# Reviewing a minibinder against an IS110 transposase

This site poses the problem of covering a β-sheet where nonpolar side chains and glycines lie close to charged groups, without burying those charges unpaired. The target was an IS110 family transposase from Lachnospiraceae, possibly a single domain of it, and the binder was a 70-residue minibinder. All structures and binding effects here came from computation rather than measurement.

Target sequence: MIIVGIDVAKDKHDCFITNTDGEVLFKSFSFTNKLDGFDELYQKIESVMEDSSKVKVGLEATGHYSYNLLGYLLDKGLPTYVINPLHTNLYRKSL

Starting binder: MKLESLSAKELIILAKIMIIAFDEDYKPLKKAIESGDPEKLRKAIRKFGRFWKKYGKNSPKFQKFLKENQ

Predicted starting complex, target first:
Amino acid sequence: MIIVGIDVAKDKHDCFITNTDGEVLFKSFSFTNKLDGFDELYQKIESVMEDSSKVKVGLEATGHYSYNLLGYLLDKGLPTYVINPLHTNLYRKSL
Amino acid sequence: MKLESLSAKELIILAKIMIIAFDEDYKPLKKAIESGDPEKLRKAIRKFGRFWKKYGKNSPKFQKFLKENQ
Repeated sequence: MIIVGIDVAKDKHDCFITNTDGEVLFKSFSFTNKLDGFDELYQKIESVMEDSSKVKVGLEATGHYSYNLLGYLLDKGLPTYVINPLHTNLYRKSL
Repeated sequence: MKLESLSAKELIILAKIMIIAFDEDYKPLKKAIESGDPEKLRKAIRKFGRFWKKYGKNSPKFQKFLKENQ
């Protein structure tokens, strides 16, 4: 199981990729909030994932800056979850 | 690389993902998030991740682990 953590911002996002063994596969890197940045992220995920069902992506965000990234990840078939930065209680899950 | 390569902020994000995306009630993760302590975060993340991987979501042994860590 691969875990992708994303700290969402306006112009670029910060990301790390781990597995469930506590191994960090990619430590902190940034990608732009544009298609070429999303493709860069996906290439890293694809390089370590078994298949898309073995990936969980979490986006920590409070606004609309995550909408394009979320749509991209869902189009790739990646299970994606939006995280409220103030609490552990999330309002909505990705389908 | 090890969880020591993640910042406290990144450890908090990872712990939140484990709570929400894995949909399990593991209180040491919640307590570690509230504390902000990197050592508590790494400990809770490692323990949850190992037990989840070893036993899987629906294992009786994993459910016993969750109950014992209330």

The binder's first helix lay across the sheet, flanked by its N-terminal loop and third helix. Each mutant was built from, and compared with, the best design so far, called the incumbent. Every replacement was in the binder.

## 1. Positions 16 and 19

With lysine 16 to proline and isoleucine 19 to threonine introduced, predicted affinity fell sharply. No reliable bound structure emerged. Binder Lys16 had formed a salt bridge with target Glu60 and rested against target Ile83, while binder Ile19 had no stable contact. Proline lacks a backbone amide hydrogen and may have disrupted the main binding helix.

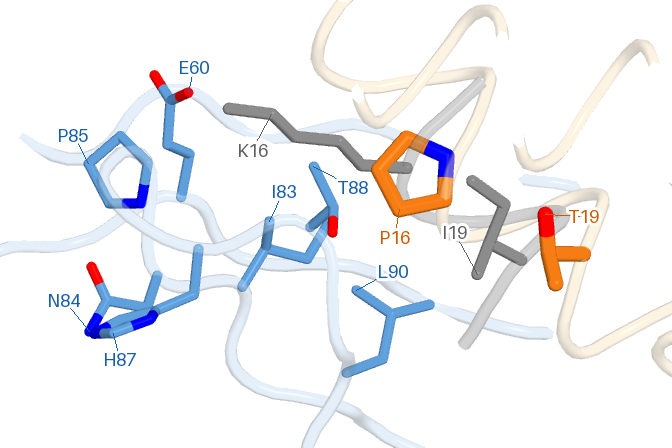
Lysine 16 to proline and isoleucine 19 to threonine near target Glu60 and Ile83, with old side chains gray, new ones orange and target residues blue. The close-ups each come from a single predicted structure, whose polar contacts are dashed; the text goes by what most predictions agree on, which may be fewer bonds.

## 2. Positions 16 and 53

With lysine 16 to phenylalanine and lysine 53 to glutamate installed, the mutant was predicted to be a roughly equivalent binder. The salt bridges to target Glu60 and Asp21 both disappeared. Instead, binder Phe16 packed against target Ile83, Thr88 and Tyr91, and binder Glu53 hydrogen-bonded to target Thr20 and the backbone of target Met1. These gains may have offset the losses, but the incumbent stayed.

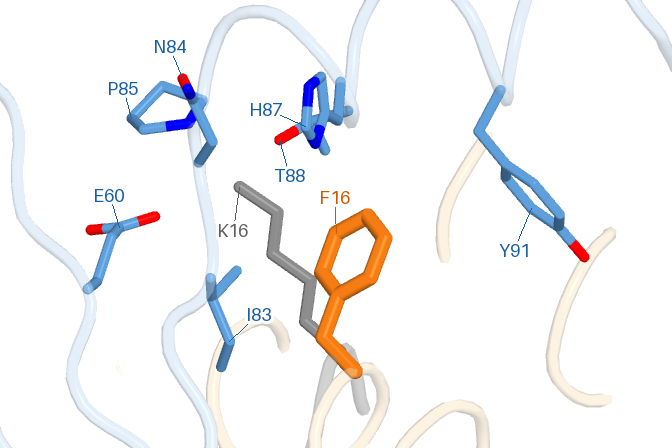
Lysine 16 to phenylalanine near target Glu60, Ile83, Thr88 and Tyr91.

## 3. Positions 2 and 3

Swapping lysine 2 to leucine and leucine 3 to valine gave a weaker predicted binder. Position 2 still only grazed the target. Binder Val3 kept the packing against target Gly22 and added a backbone hydrogen bond to it, while binder Trp52 lost target Thr20. These contacts did not clearly explain the decline.

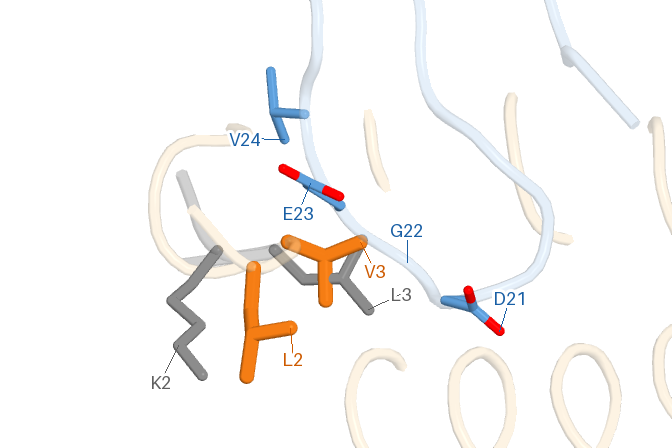
Lysine 2 to leucine and leucine 3 to valine beside target Gly22, Glu23 and Val24.

## 4. Positions 6 and 17

With leucine 6 to glutamine and isoleucine 17 to methionine introduced, computed affinity dropped steeply. Binder Gln6 kept target Val24 but lost target Phe16, a ring better suited to a nonpolar partner. Binder Met17 reached beyond target Ile3 and Gly58 to Lys56, Val57 and Ile83. However, the hydrogen bonds from binder Met1 to target Val24 and binder Ala21 to target Lys56 vanished, suggesting a shifted fit.

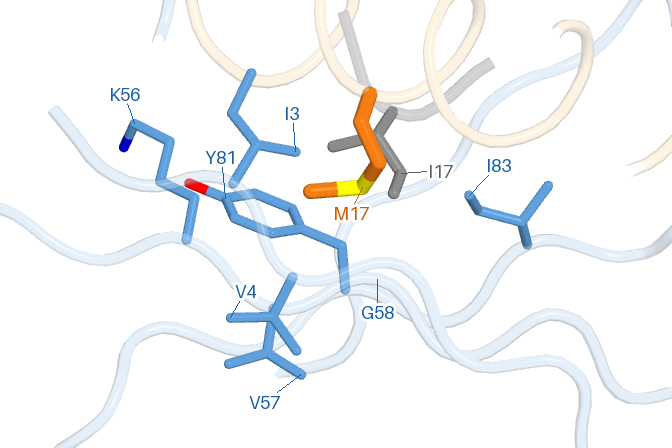
Isoleucine 17 to methionine among target Ile3, Lys56, Val57, Gly58 and Ile83.

## 5. Positions 10 and 21

With glutamate 10 to glutamine and alanine 21 to leucine installed, the model indicated an inferior binder. Binder Gln10 preserved the contacts with target Phe16 and Ser28. Binder Leu21 gained target Ile3 but lost target Tyr81 and the backbone hydrogen bond to target Lys56. Neighbouring binder Phe22 also lost most of its packing, so leucine probably crowded this end of the helix.

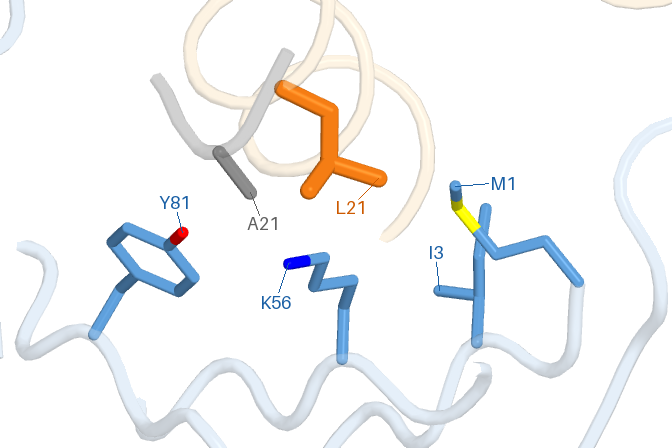
Alanine 21 to leucine near target Ile3, Lys56 and Tyr81.

## 6. Positions 1 and 49

Swapping methionine 1 to tyrosine and glycine 49 to methionine produced a stronger predicted binder, which became the incumbent. Binder Tyr1 retained the backbone hydrogen bond to target Val24 and the packing against target Val24 and Lys27. Binder Met49 packed against target Thr20, which glycine had only brushed. Methionine also suits a helix better than glycine does, though neither replacement was tested alone.

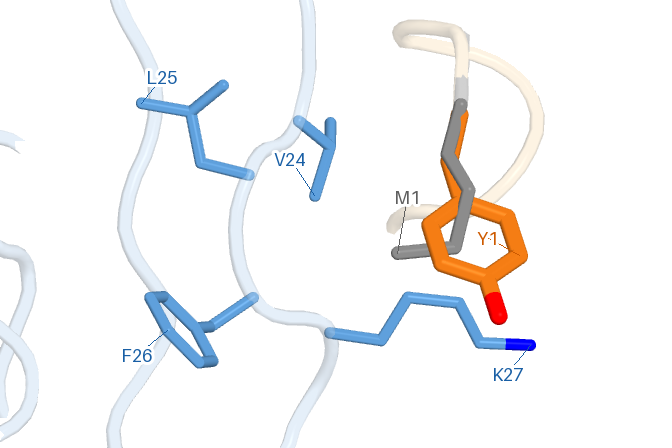
Methionine 1 to tyrosine beside target Val24 and Lys27.

## 7. Positions 13 and 21

With isoleucine 13 to phenylalanine and alanine 21 to tryptophan introduced, modelled affinity fell heavily. The complex could not be placed with confidence. Binder Ile13 had sat against target Asp7, Phe16 and Glu60, and binder Ala21 against target Lys56 and Tyr81. Either rigid ring may have been too bulky, and tryptophan would fit the crowding suspected with leucine at position 21.

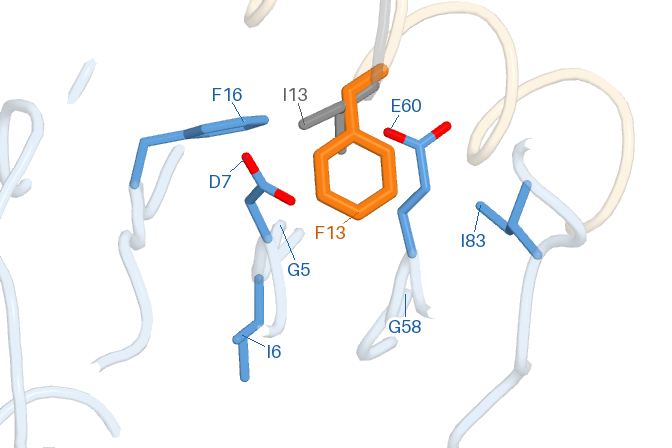
Isoleucine 13 to phenylalanine near target Asp7, Phe16 and Glu60.

## 8. Positions 17 and 22

With isoleucine 17 to tyrosine and phenylalanine 22 to aspartate installed, a far inferior binder was predicted. Again there was no dependable binding arrangement. Binder Ile17 had covered target Ile3 and Gly58, and binder Phe22 had covered target Ile3 and Lys56. Tyrosine may have overfilled its space, while aspartate put a charge where a ring had shielded nonpolar surface.

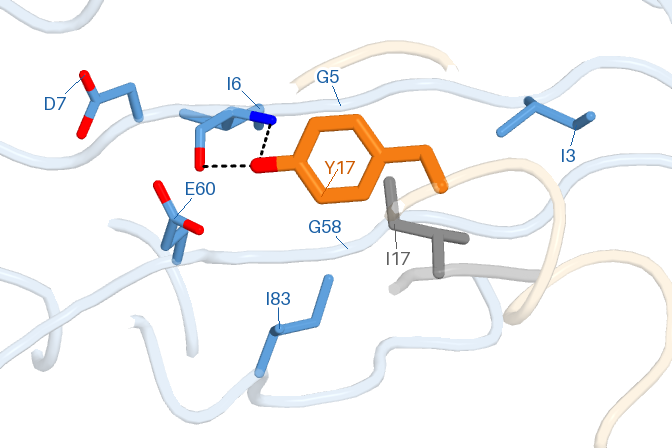
Isoleucine 17 to tyrosine near target Ile3, Gly58 and Ile83.

## 9. Positions 14 and 19

Swapping leucine 14 to lysine and isoleucine 19 to lysine left a much weaker predicted binder. Binder Lys14 kept target Phe16 and hydrogen-bonded to target Thr18, but gave up target Ile3. Position 19 still made no lasting contact, and binder Ala21 lost its hydrogen bond. Bringing a charge into this nonpolar patch probably cost more than the new bond returned.

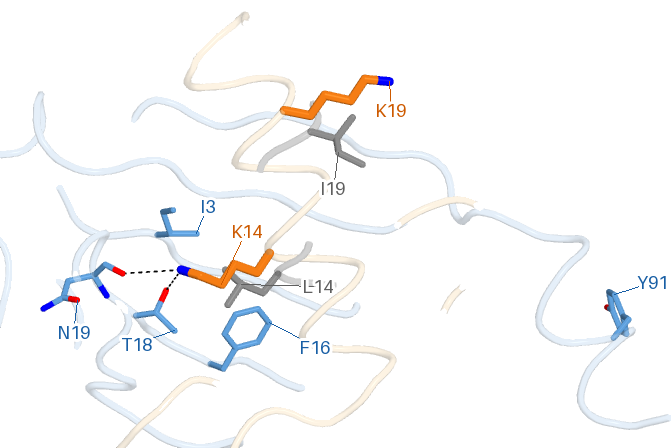
Leucine 14 to lysine and isoleucine 19 to lysine, with target Ile3, Phe16, Thr18 and Tyr91.

## 10. Positions 5 and 22

With serine 5 to glutamate and phenylalanine 22 to leucine introduced, expected affinity fell markedly. Binder Glu5 added a salt bridge to its packing against target Lys27. Binder Leu22, however, held neither target Ile3 nor Lys56, and the hydrogen bond from binder Ala21 broke. As with aspartate, the missing ring seemed the likelier problem.

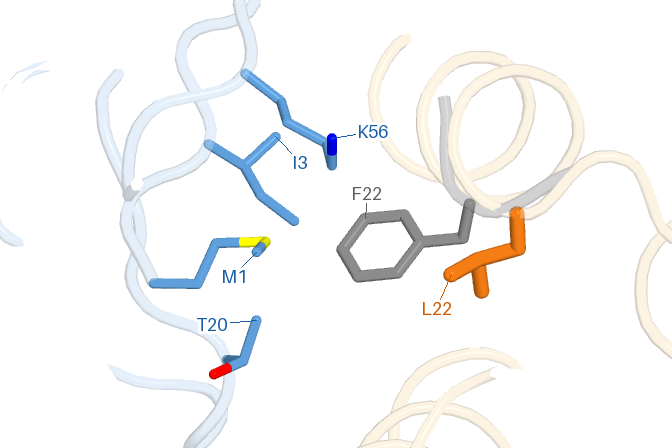
Phenylalanine 22 to leucine near target Ile3, Thr20 and Lys56.

## 11. Positions 13 and 18

With isoleucine 13 to asparagine and methionine 18 to valine installed, the prediction was for an inferior binder. Binder Asn13 kept target Phe16 but lost target Asp7 and Glu60, and binder Val18 lost methionine's faint touch on target Ile3. Short, polar asparagine probably covered the sheet less well, and both new residues are relatively poor helix formers.

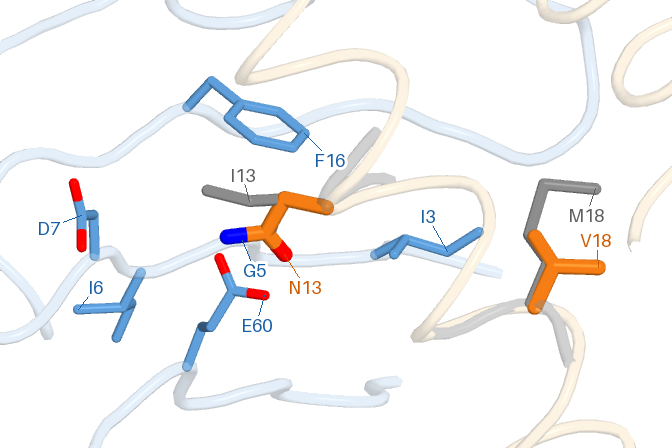
Isoleucine 13 to asparagine and methionine 18 to valine, with target Ile3, Asp7, Phe16 and Glu60.

## 12. Positions 2 and 13

Swapping lysine 2 to serine and isoleucine 13 to methionine yielded a stronger predicted binder, and both replacements were carried forward. Binder Ser2 remained marginal to the interface. Binder Met13 kept target Asp7 and Phe16 and exchanged target Glu60 for Gly5 and Ile6, while binder Glu10 lost its hydrogen bond to target Ser28. Flexible methionine plausibly settled into the space above the glycine better than phenylalanine or asparagine could, although serine may also have contributed.

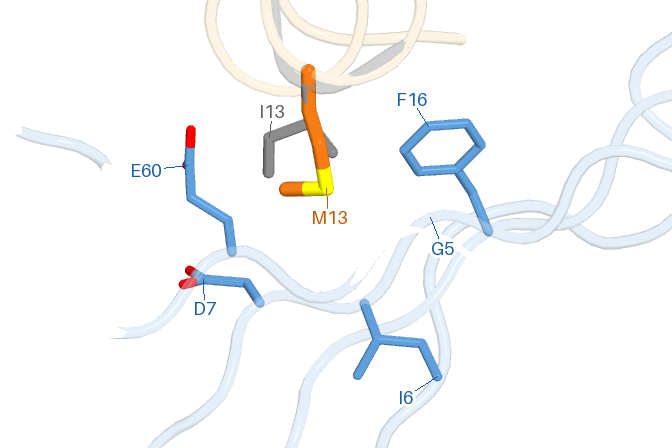
Isoleucine 13 to methionine over target Gly5, Ile6, Asp7 and Phe16.

## 13. Positions 2 and 53

With serine 2 to methionine and lysine 53 to valine introduced, predicted affinity declined. Binder Met2, like serine, only skimmed target Gly22 and Val24. Binder Val53 packed against target Thr20 but surrendered the salt bridge to target Asp21. Unlike the earlier glutamate, it offered no polar bonds in exchange, which may explain the loss.

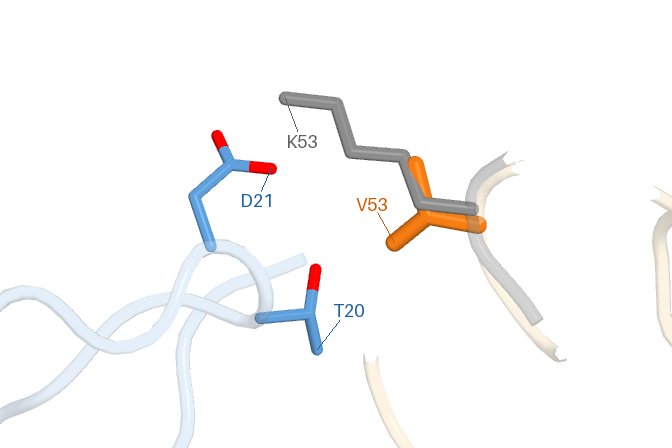
Lysine 53 to valine beside target Thr20 and Asp21.

## 14. Positions 1 and 18

With tyrosine 1 to glutamine and methionine 18 to phenylalanine installed, the mutant was expected to be an inferior binder. Binder Gln1 kept its backbone bond and packing with target Val24 but lost target Lys27. Binder Phe18 met target Thr20 instead of brushing target Ile3. The lost cover on the lysine's hydrocarbon stem may have outweighed the added packing.

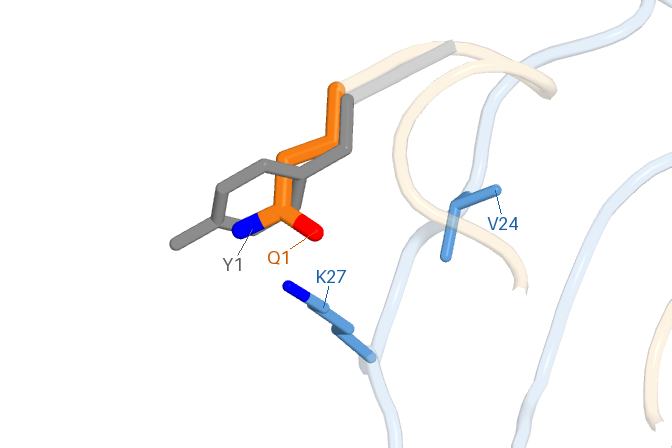
Tyrosine 1 to glutamine beside target Val24 and Lys27.

## 15. Positions 1 and 26

Swapping tyrosine 1 to glutamine and tyrosine 26 to alanine gave a far weaker predicted binder. This time binder Gln1 lost the backbone bond too and scarcely reached the target. Position 26 had no persistent target contact before or after, yet binder Ile20 lost target Ile83 and binder Ala21 lost its hydrogen bond. Binder Tyr26 may therefore have supported the binder's own fold.

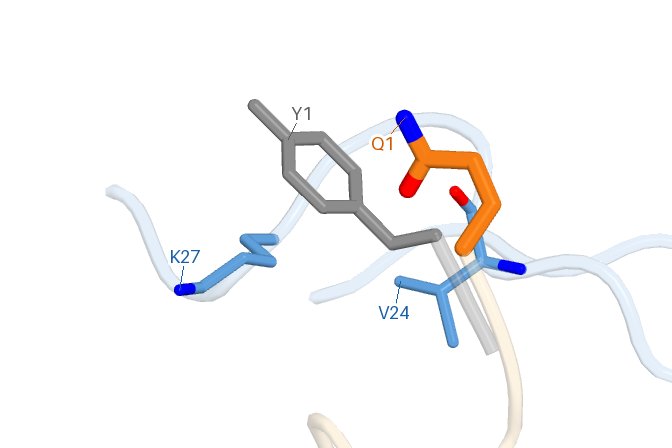
Tyrosine 1 to glutamine, shown with target Val24 and Lys27.

## 16. Positions 2 and 14

With serine 2 to methionine and leucine 14 to tryptophan introduced, computed affinity fell sharply. Position 2 stayed peripheral. Binder Trp14 kept target Ile3 and Phe16 and added packing and a hydrogen bond with target Thr18. However, binder Phe22 lost target Ile3 and binder Ala21 again lost its hydrogen bond, suggesting that the large ring displaced the helix.

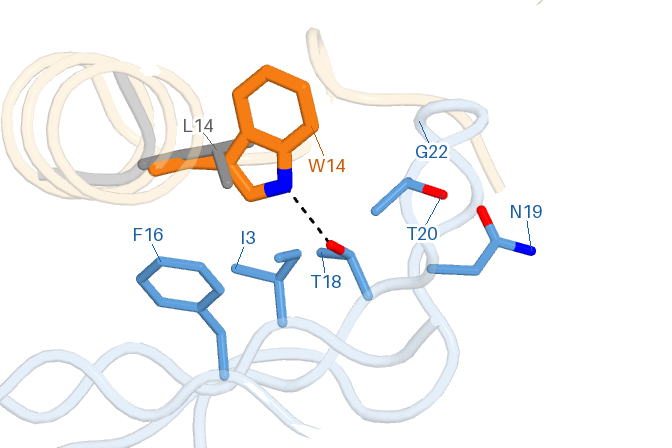
Leucine 14 to tryptophan against target Ile3, Phe16 and Thr18.

## What this target wants

The best design was mutant 12, carrying methionine 1 to tyrosine, lysine 2 to serine, isoleucine 13 to methionine and glycine 49 to methionine. It was predicted to bind better than the start, with a confidently modelled interface.

Final binder: YSLESLSAKELIMLAKIMIIAFDEDYKPLKKAIESGDPEKLRKAIRKFMRFWKKYGKNSPKFQKFLKENQ

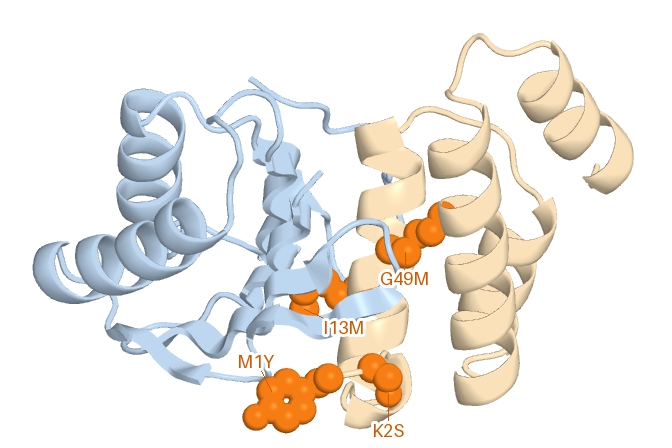
The whole final complex, with the target pale blue, the binder pale orange and side chains that differ from the start as orange spheres.

Because replacements came in pairs, preferences at single positions remained inferences. The predictions favored a closely fitted nonpolar face: binder Leu6, Met13, Leu14, Ile17 and Phe22 over target Ile3, Gly5, Phe16 and Gly58, and binder Ile20 against target Tyr81, Ile83 and Leu90. They also favored a small residue at binder position 21, whose backbone hydrogen bond to target Lys56 disappeared in many of the poorest mutants.

At the edges, they favored binder Tyr1 along target Val24 and Lys27, and binder Met49 against target Thr20. Binder Lys9, Lys16, Asp23 and Lys53 paired with target Asp7, Glu60, Lys93 and Asp21, respectively, although positions 16 and 53 together tolerated alternatives that made new contacts.

The predictions disfavored proline in the main helix, bulky rings at binder positions 13, 14, 17 and 21, polar groups within the nonpolar face, and removing binder Phe22 or Tyr26. Above all, they favored keeping the helix seated over gaining an extra hydrogen bond or salt bridge.